# A minibinder against an MqsA family antitoxin

Our target is an MqsA family antitoxin from a type II toxin-antitoxin system of a Chloroflexota bacterium, possibly just one domain of the protein. The site combines β-strands rich in aromatic residues with a helix and nearby loops.

Target sequence: MDTQEEKMMSCSFCGGELEERLVQHEYRWEGKLFVFEDIPARVCRQCGEKYFDAKVVKAMERAVLCQLKPKRILQVPLFSYSEVAVA

Starting minibinder, 90 residues: GKLSASTAKLIKAVIAEFDLNEKGAMVEDERGNYIQLLMRPDGDNLIYDAIFYINGRTRRARKIAKAKLSKRAIKRFVEREMRRFLRENQ

Modelled complex:
């Protein structure tokens, strides 16, 4: 009999049901933004909190800290307020 | 303490998730704030690393232990470092 590690299926704060989904996560480290897609998470149906397992978190950390080659580089528009304010 | 309800909630959630596996967890609220907590062995030590991303700011904290920390000890570590982080941003 193979037993998997027990997973929490109730939200720790609100008691709502957790639903397994693939999510996008914006990982922030040392002033940089890294975007991960298709990250497995358990998401609370009531309050929206997302829970990520150790293996998933360690994989994201490794990608960031070891500077693994990303799938692609996203280009993000940057504005200053002075450029968008109208006189 | 001086922790907001939402911050205290995040800490409680990540500690509960970490307690189930004692290897690592991350919990993110609906506003995108998150706490990551990881443990890894390093020689005779256990290294606990926390990352906070709260209200657009981030901080890392580390605790080195000779033996596995209790849930209470890990919670105290995370809470202490969160309070320090919040003070530094004022």
């Amino acid at each position: 009999m193979d037993t998997q590690e027990e997973k929490m299926m109730s939200c720790s704060f609100c008691g709502g049901e957790l639903e397994e989904r693939l999510v996008q996560h914006e990982y922030r480290w040392e002033g940089k933004l890294f975007v991960f897609e298709d990250i497995p998470a358990r998401v609370c149906r009531q309050c929206g909190e997302k829970y990520f397992d150790a293996k998933v978190v360690k994989a994201m950390e490794r990608a960031v800290l070891c500077q693994l080659k990303p799938k692609r580089i996203l280009q993000v528009p940057l504005f200053s307020y002075s450029e968008v304010a109208v006189a | 303490g001086k922790l907001s309800a939402s911050t205290a909630k995040l800490i409680k959630a990540v500690i509960a998730e970490f307690d189930l596996n004692e290897k690592g967890a991350m919990v993110e609220d609906e506003r995108g704030n998150y706490i990551q907590l990881l443990m890894r062995p390093d020689g005779d030590n256990l290294i606990y690393d926390a990352i906070f991303y709260i209200n657009g700011r981030t901080r890392r904290a580390r605790k080195i232990a000779k033996a596995k920390l209790s849930k209470r000890a890990i919670k105290r570590f995370v809470e202490r470092e969160m309070r320090r982080f919040l003070r530094e941003n004022q």

None of these binders has been made or tested, so every structure and binding effect is a prediction. Each step alters the parent sequence, the best design so far. Residues belong to the binder unless attributed to the target.

## The binder's sheet

We begin with L20H/M26S/I51V. M26, in strand 1, lies against target H25, F52 and V57 and shares a backbone hydrogen bond with that phenylalanine. I51, in strand 3, grazes target Y27, while loop residue L20 has no steady partner. The variant scores far below the parent sequence and cannot be placed reliably. Lost methionine packing is a plausible cause, though it is not isolated.

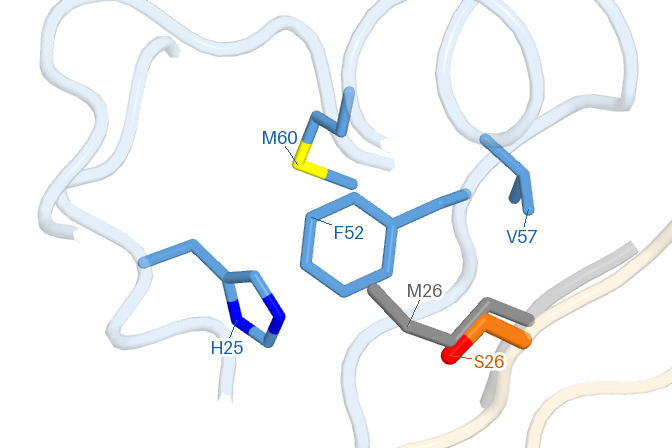
M26S, with the old side chain gray, the new one orange, and target H25, F52, V57 and M60 blue. Each close-up shows one of several predicted models, with close polar atoms joined by dashes; only those that persist from model to model count as bonds in the text.

Next, I51E alone changes the residue that grazes target Y27. The predicted effect is strongly negative, and the pose is uncertain. So slight a contact does not explain the loss.

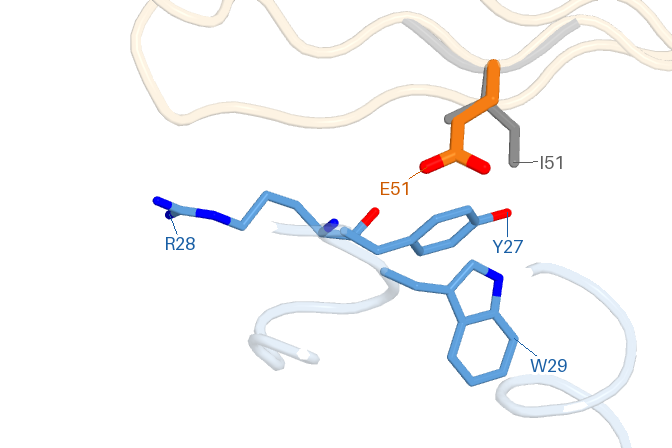
I51E laid onto the parent's pose, near target Y27, R28 and W29.

In N21D/E30R/Q36R, loop residues N21 and E30 brush target A54 and C47 respectively, while Q36, in strand 2, hydrogen bonds to target Y27 and rests against it and target V57. The variant is predicted to bind more tightly and becomes the parent sequence. R36 keeps the glutamine's contacts, R30 also brushes target E49, and D21 has no steady partner, so the source of the gain is unclear.

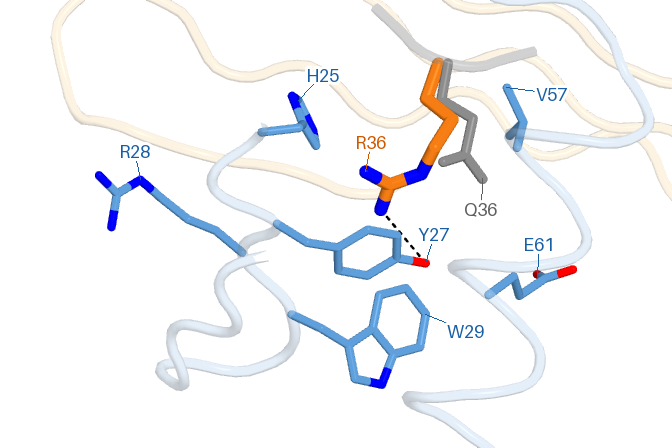
Q36R among target H25, Y27, R28, W29, V57 and E61.

## Helix 1 and the target's aromatic patch

S6D/A13E puts two acids into helix 1, where S6 lightly touches target F13, and A13 skims target S12, F13 and Y51. This pair is predicted to be deleterious. The binder adopts a different pose, with neither acid in steady contact, perhaps because charge is unwelcome beside these rings.

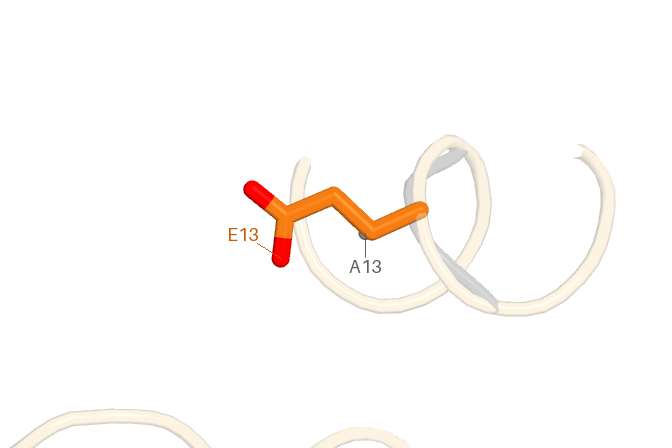
A13E with the old binder laid onto the new pose, and no target residue close enough to draw.

E17L replaces a helix 1 glutamate that forms a salt bridge with target R42. The predicted effect is positive, and we carry it forward. L17 packs against target Y51, although R36 loses its hydrogen bond to target Y27. Covering an aromatic ring probably repays more than a salt bridge that must compete with water.

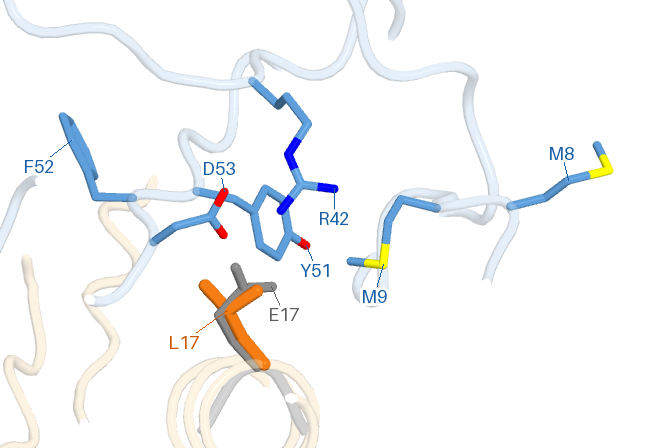
E17L beside target M8, M9, R42, Y51, F52 and D53.

L17Q/D29N changes that leucine on target Y51, along with a strand 1 aspartate resting on target E49. It scores below the parent sequence. Q17 still meets the tyrosine and hydrogen bonds to target R42 and D53, but N29 only grazes target E49, and L10 leaves target F13. The new bonds may not repay the cost of stripping water from polar groups.

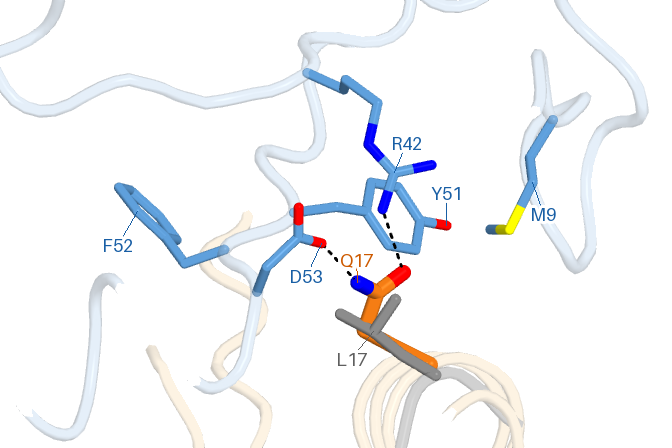
L17Q beside target M9, R42, Y51, F52 and D53.

## The loop by the target's helix, and the outlying strands

Now consider K23P/Y48F. Loop residue K23 skims target A54 and K58, while Y48, in strand 3, has no steady target contact. The pair is predicted to be beneficial and joins the parent sequence. A backbone hydrogen bond to target K58 appears at P23 and disappears at M39, and F48 stays out of contact. Proline may stiffen the loop usefully, though either substitution could be responsible.

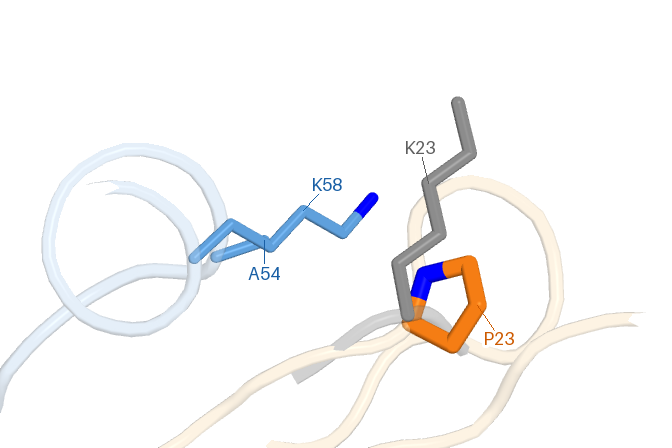
K23P near target A54 and K58.

P41R/K66S alters strands 2 and 4 at positions with no lasting target contact. Predicted binding is much weaker, with no dependable pose. An effect on the binder's own fold is possible.

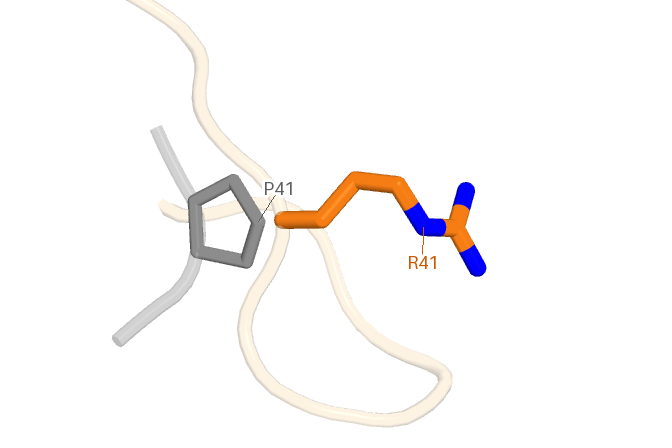
P41R, with no target residue near enough to show.

K66S alone revisits that noncontacting lysine. It too scores far below the parent sequence and leaves the pose unresolved. Serine is thus enough to cause a loss in this background, for reasons the contacts do not reveal.

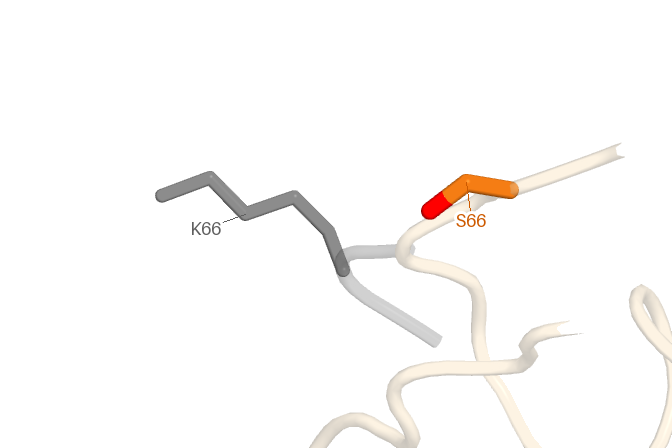
K66S laid onto the parent's pose, with no target residue in drawing range.

## Strand 1 and the loop leading into it

L17Y/G24P/E28L changes the leucine on target Y51 and two residues with backbone-to-backbone hydrogen bonds: G24 to target A54, and E28 to target K50. E28 also bonds to target H25. The combination is predicted to be strongly deleterious, and no reliable complex emerges. Proline lacks an amide hydrogen and restricts the backbone, making it one suspect among three.

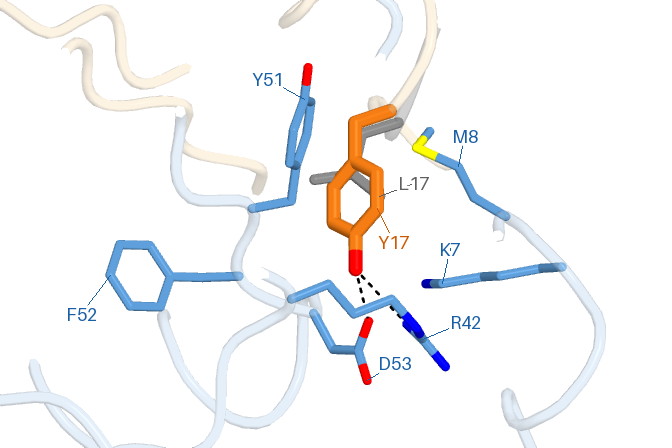
L17Y with target K7, M8, R42, Y51, F52 and D53.

G24I/V27W enlarges both the glycine bonded to target A54 and a strand 1 valine lying on target Y51. The predicted effect is strongly negative. W27 packs against target E49 and Y51 and bonds to the former, but I24 makes only glancing contacts, and the loop's bonds to target A54 and K58 vanish. A branched side chain probably pushes the loop out of position.

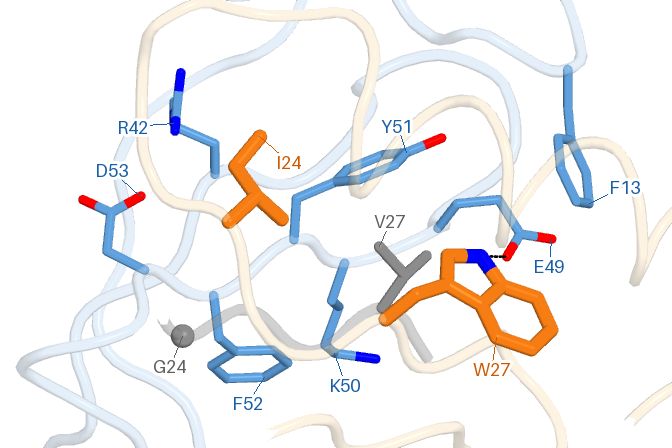
V27W and G24I with target F13, R42, E49, K50, Y51, F52 and D53.

With E22M/G24Q, both old residues meet target A54, E22 by packing and G24 through its backbone. The variant is predicted to bind far more weakly, and its placement is doubtful. Crowding at position 24 could again contribute.

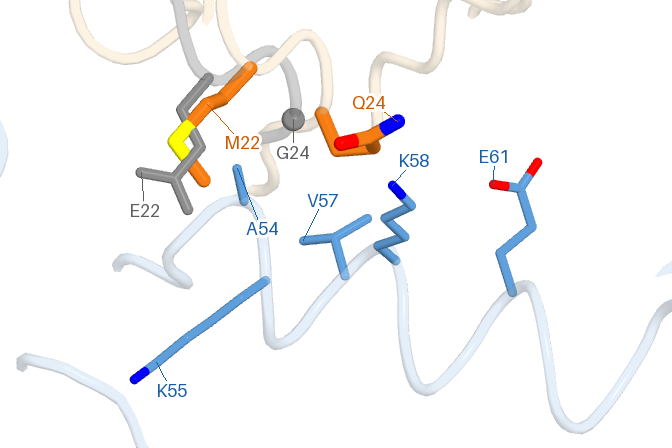
G24Q and E22M near target A54, K55, V57, K58 and E61.

E22N/E28A/Y53V spans the interface: E22 rests on target A54, E28 bonds to target H25 and K50, and Y53, in strand 3, packs against and bonds to target R28. It scores far below the parent sequence, without a trustworthy pose. Shortening all three side chains may remove too many supports at once.

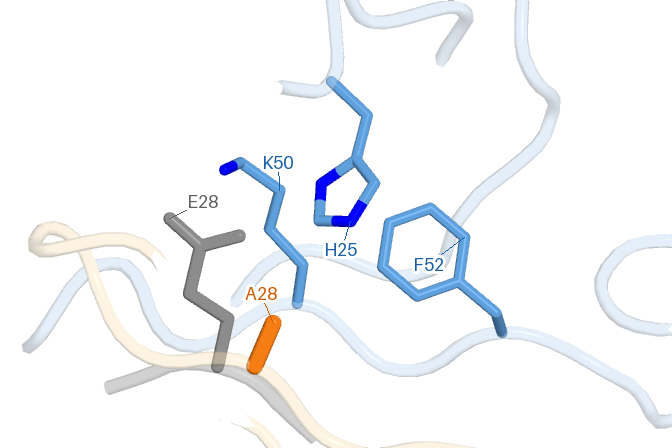
E28A beside target H25, K50 and F52.

In A25M/E28G/R36H, A25 grazes target F52 and V57, E28 holds target H25 and K50, and R36 lies on target Y27 and V57. Binding is predicted to be much weaker, and the new contacts cannot be assigned. Glycine favors strands poorly, so it might loosen the backbone pairing.

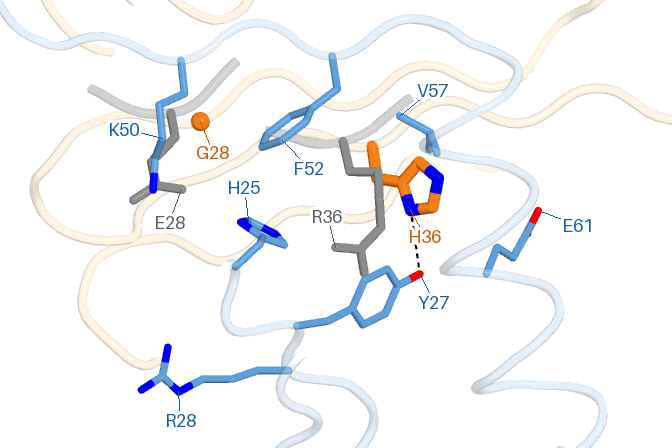
R36H and E28G with target H25, Y27, R28, K50, F52, V57 and E61.

## The flanks and the central loop

I51D/K66S changes residues in strands 3 and 4, neither of which steadily touches the target. It scores above the parent sequence, and we keep both substitutions. D51 brushes target W29 and S66 remains out of contact. Elsewhere, T58 settles against target R28, and D49 no longer sits close to the like charge of target E61. A small shift of the sheet may be responsible. Recall that K66S and I51E each score far lower alone: the exact side chain and its context seem to matter.

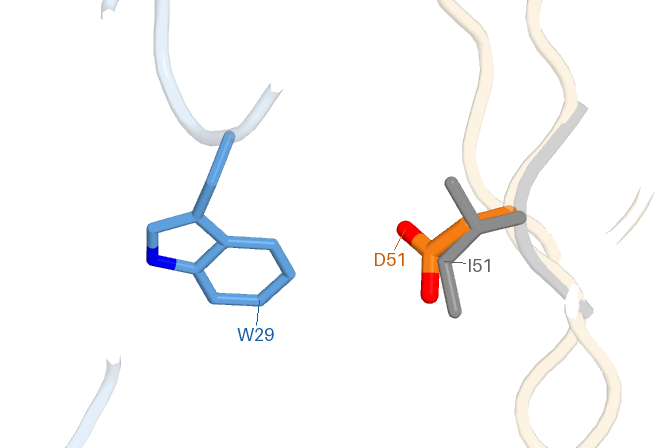
I51D beside target W29.

A13G/L17H/A25E replaces A13 on target F13, L17 on target M8 and Y51, and A25, which skims target F52 and V57. The predicted effect is negative. H17 keeps its packing and bonds to target S12 and R42, while E25 forms a salt bridge with that arginine but approaches target D53. G13 loses target F13, and the loop loses contacts at E22 and P23. Repulsion and lost packing may outweigh the added polar bonds.

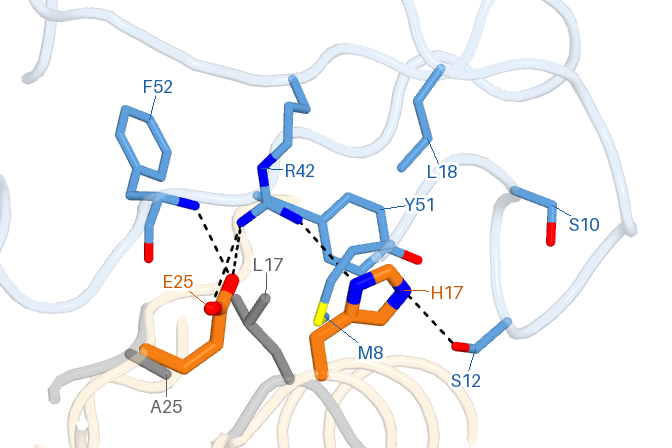
L17H and A25E with target M8, S10, S12, L18, R42, Y51 and F52.

G24N changes only the glycine whose backbone bonds to target A54. It is predicted to be strongly deleterious. N24 packs against target A54 and V57, but the backbone bond is gone, as is the bond from P23 to target K58. This suggests that the loop's close approach depends on having no side chain here.

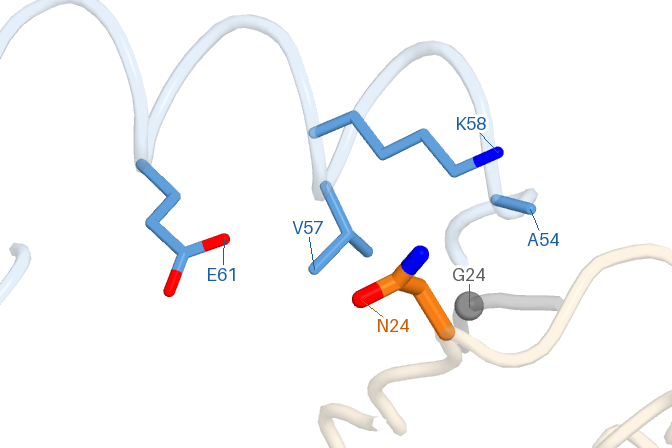
G24N against target A54, V57, K58 and E61.

Y53R/K71D replaces the tyrosine bonded to target R28 and a helix 2 lysine with no steady target partner. The variant is predicted to bind more weakly. R53 still packs against target R28, without the hydrogen bond, and D71 makes no lasting contact. Repulsion between the arginines is a likely contributor.

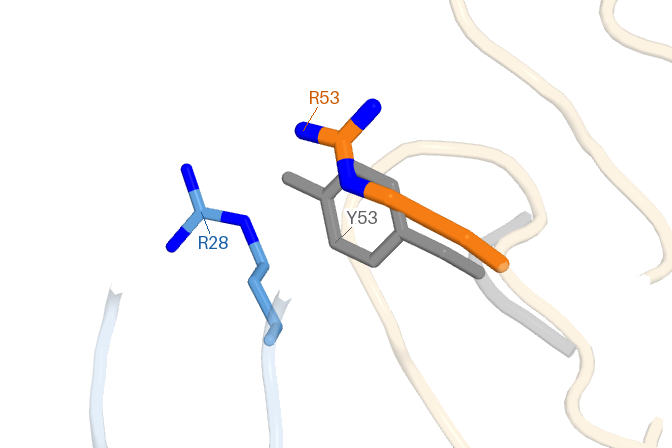
Y53R beside target R28.

G24W/D29R changes the glycine bonded to target A54 and the aspartate now lying on target F13 and E49. It scores far below the parent sequence, with no credible pose. Tryptophan presumably cannot fit, consistent with every other replacement of G24, although R29 may add to the loss.

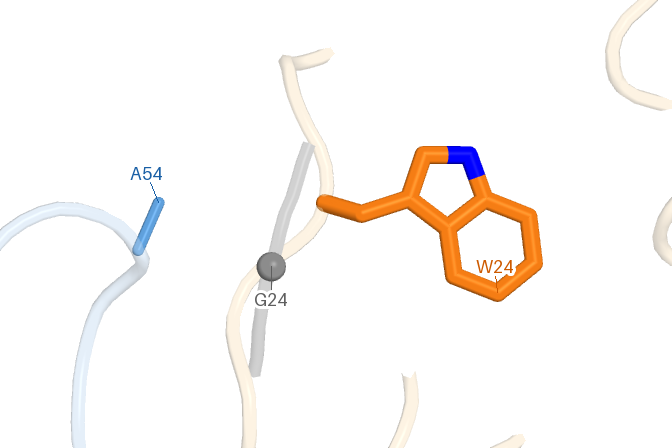
G24W laid onto the parent's pose, beside target A54.

## The whole interface

The best design carries E17L/N21D/K23P/E30R/Q36R/Y48F/I51D/K66S. It is predicted to bind far more tightly than the start, and its interface is modelled with confidence.

Final sequence: GKLSASTAKLIKAVIALFDLDEPGAMVEDRRGNYIRLLMRPDGDNLIFDADFYINGRTRRARKIASAKLSKRAIKRFVEREMRRFLRENQ

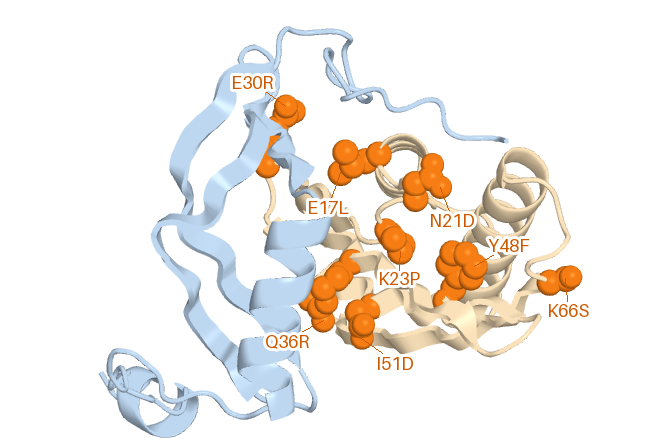
The final complex, with the target pale blue, the binder pale orange, and side chains changed from the start as orange spheres.

So what does this target want? The predictions favor backbone pairing from G24, M26 and E28 to target A54, F52 and K50, with glycine at 24 the clearest requirement. Methionine at 26 and glutamate at 28 look worth keeping, although neither is changed alone. On one flank, they favor nonpolar packing by L10, A13, L17 and V27 over target M8, F13 and Y51, with the best evidence for leucine at 17. On the other, the favored design sets Y34 on target H25, R36 on target Y27, L38 on target V57, Y53 on target R28 and R60 on target W29, using rings and long side chains to cover the surface.

The predictions argue against any side chain at 24 and, more tentatively, against acids facing the aromatic patch, positive charge beside target R28, and extra polar bonds gained at the expense of packing or backbone pairing.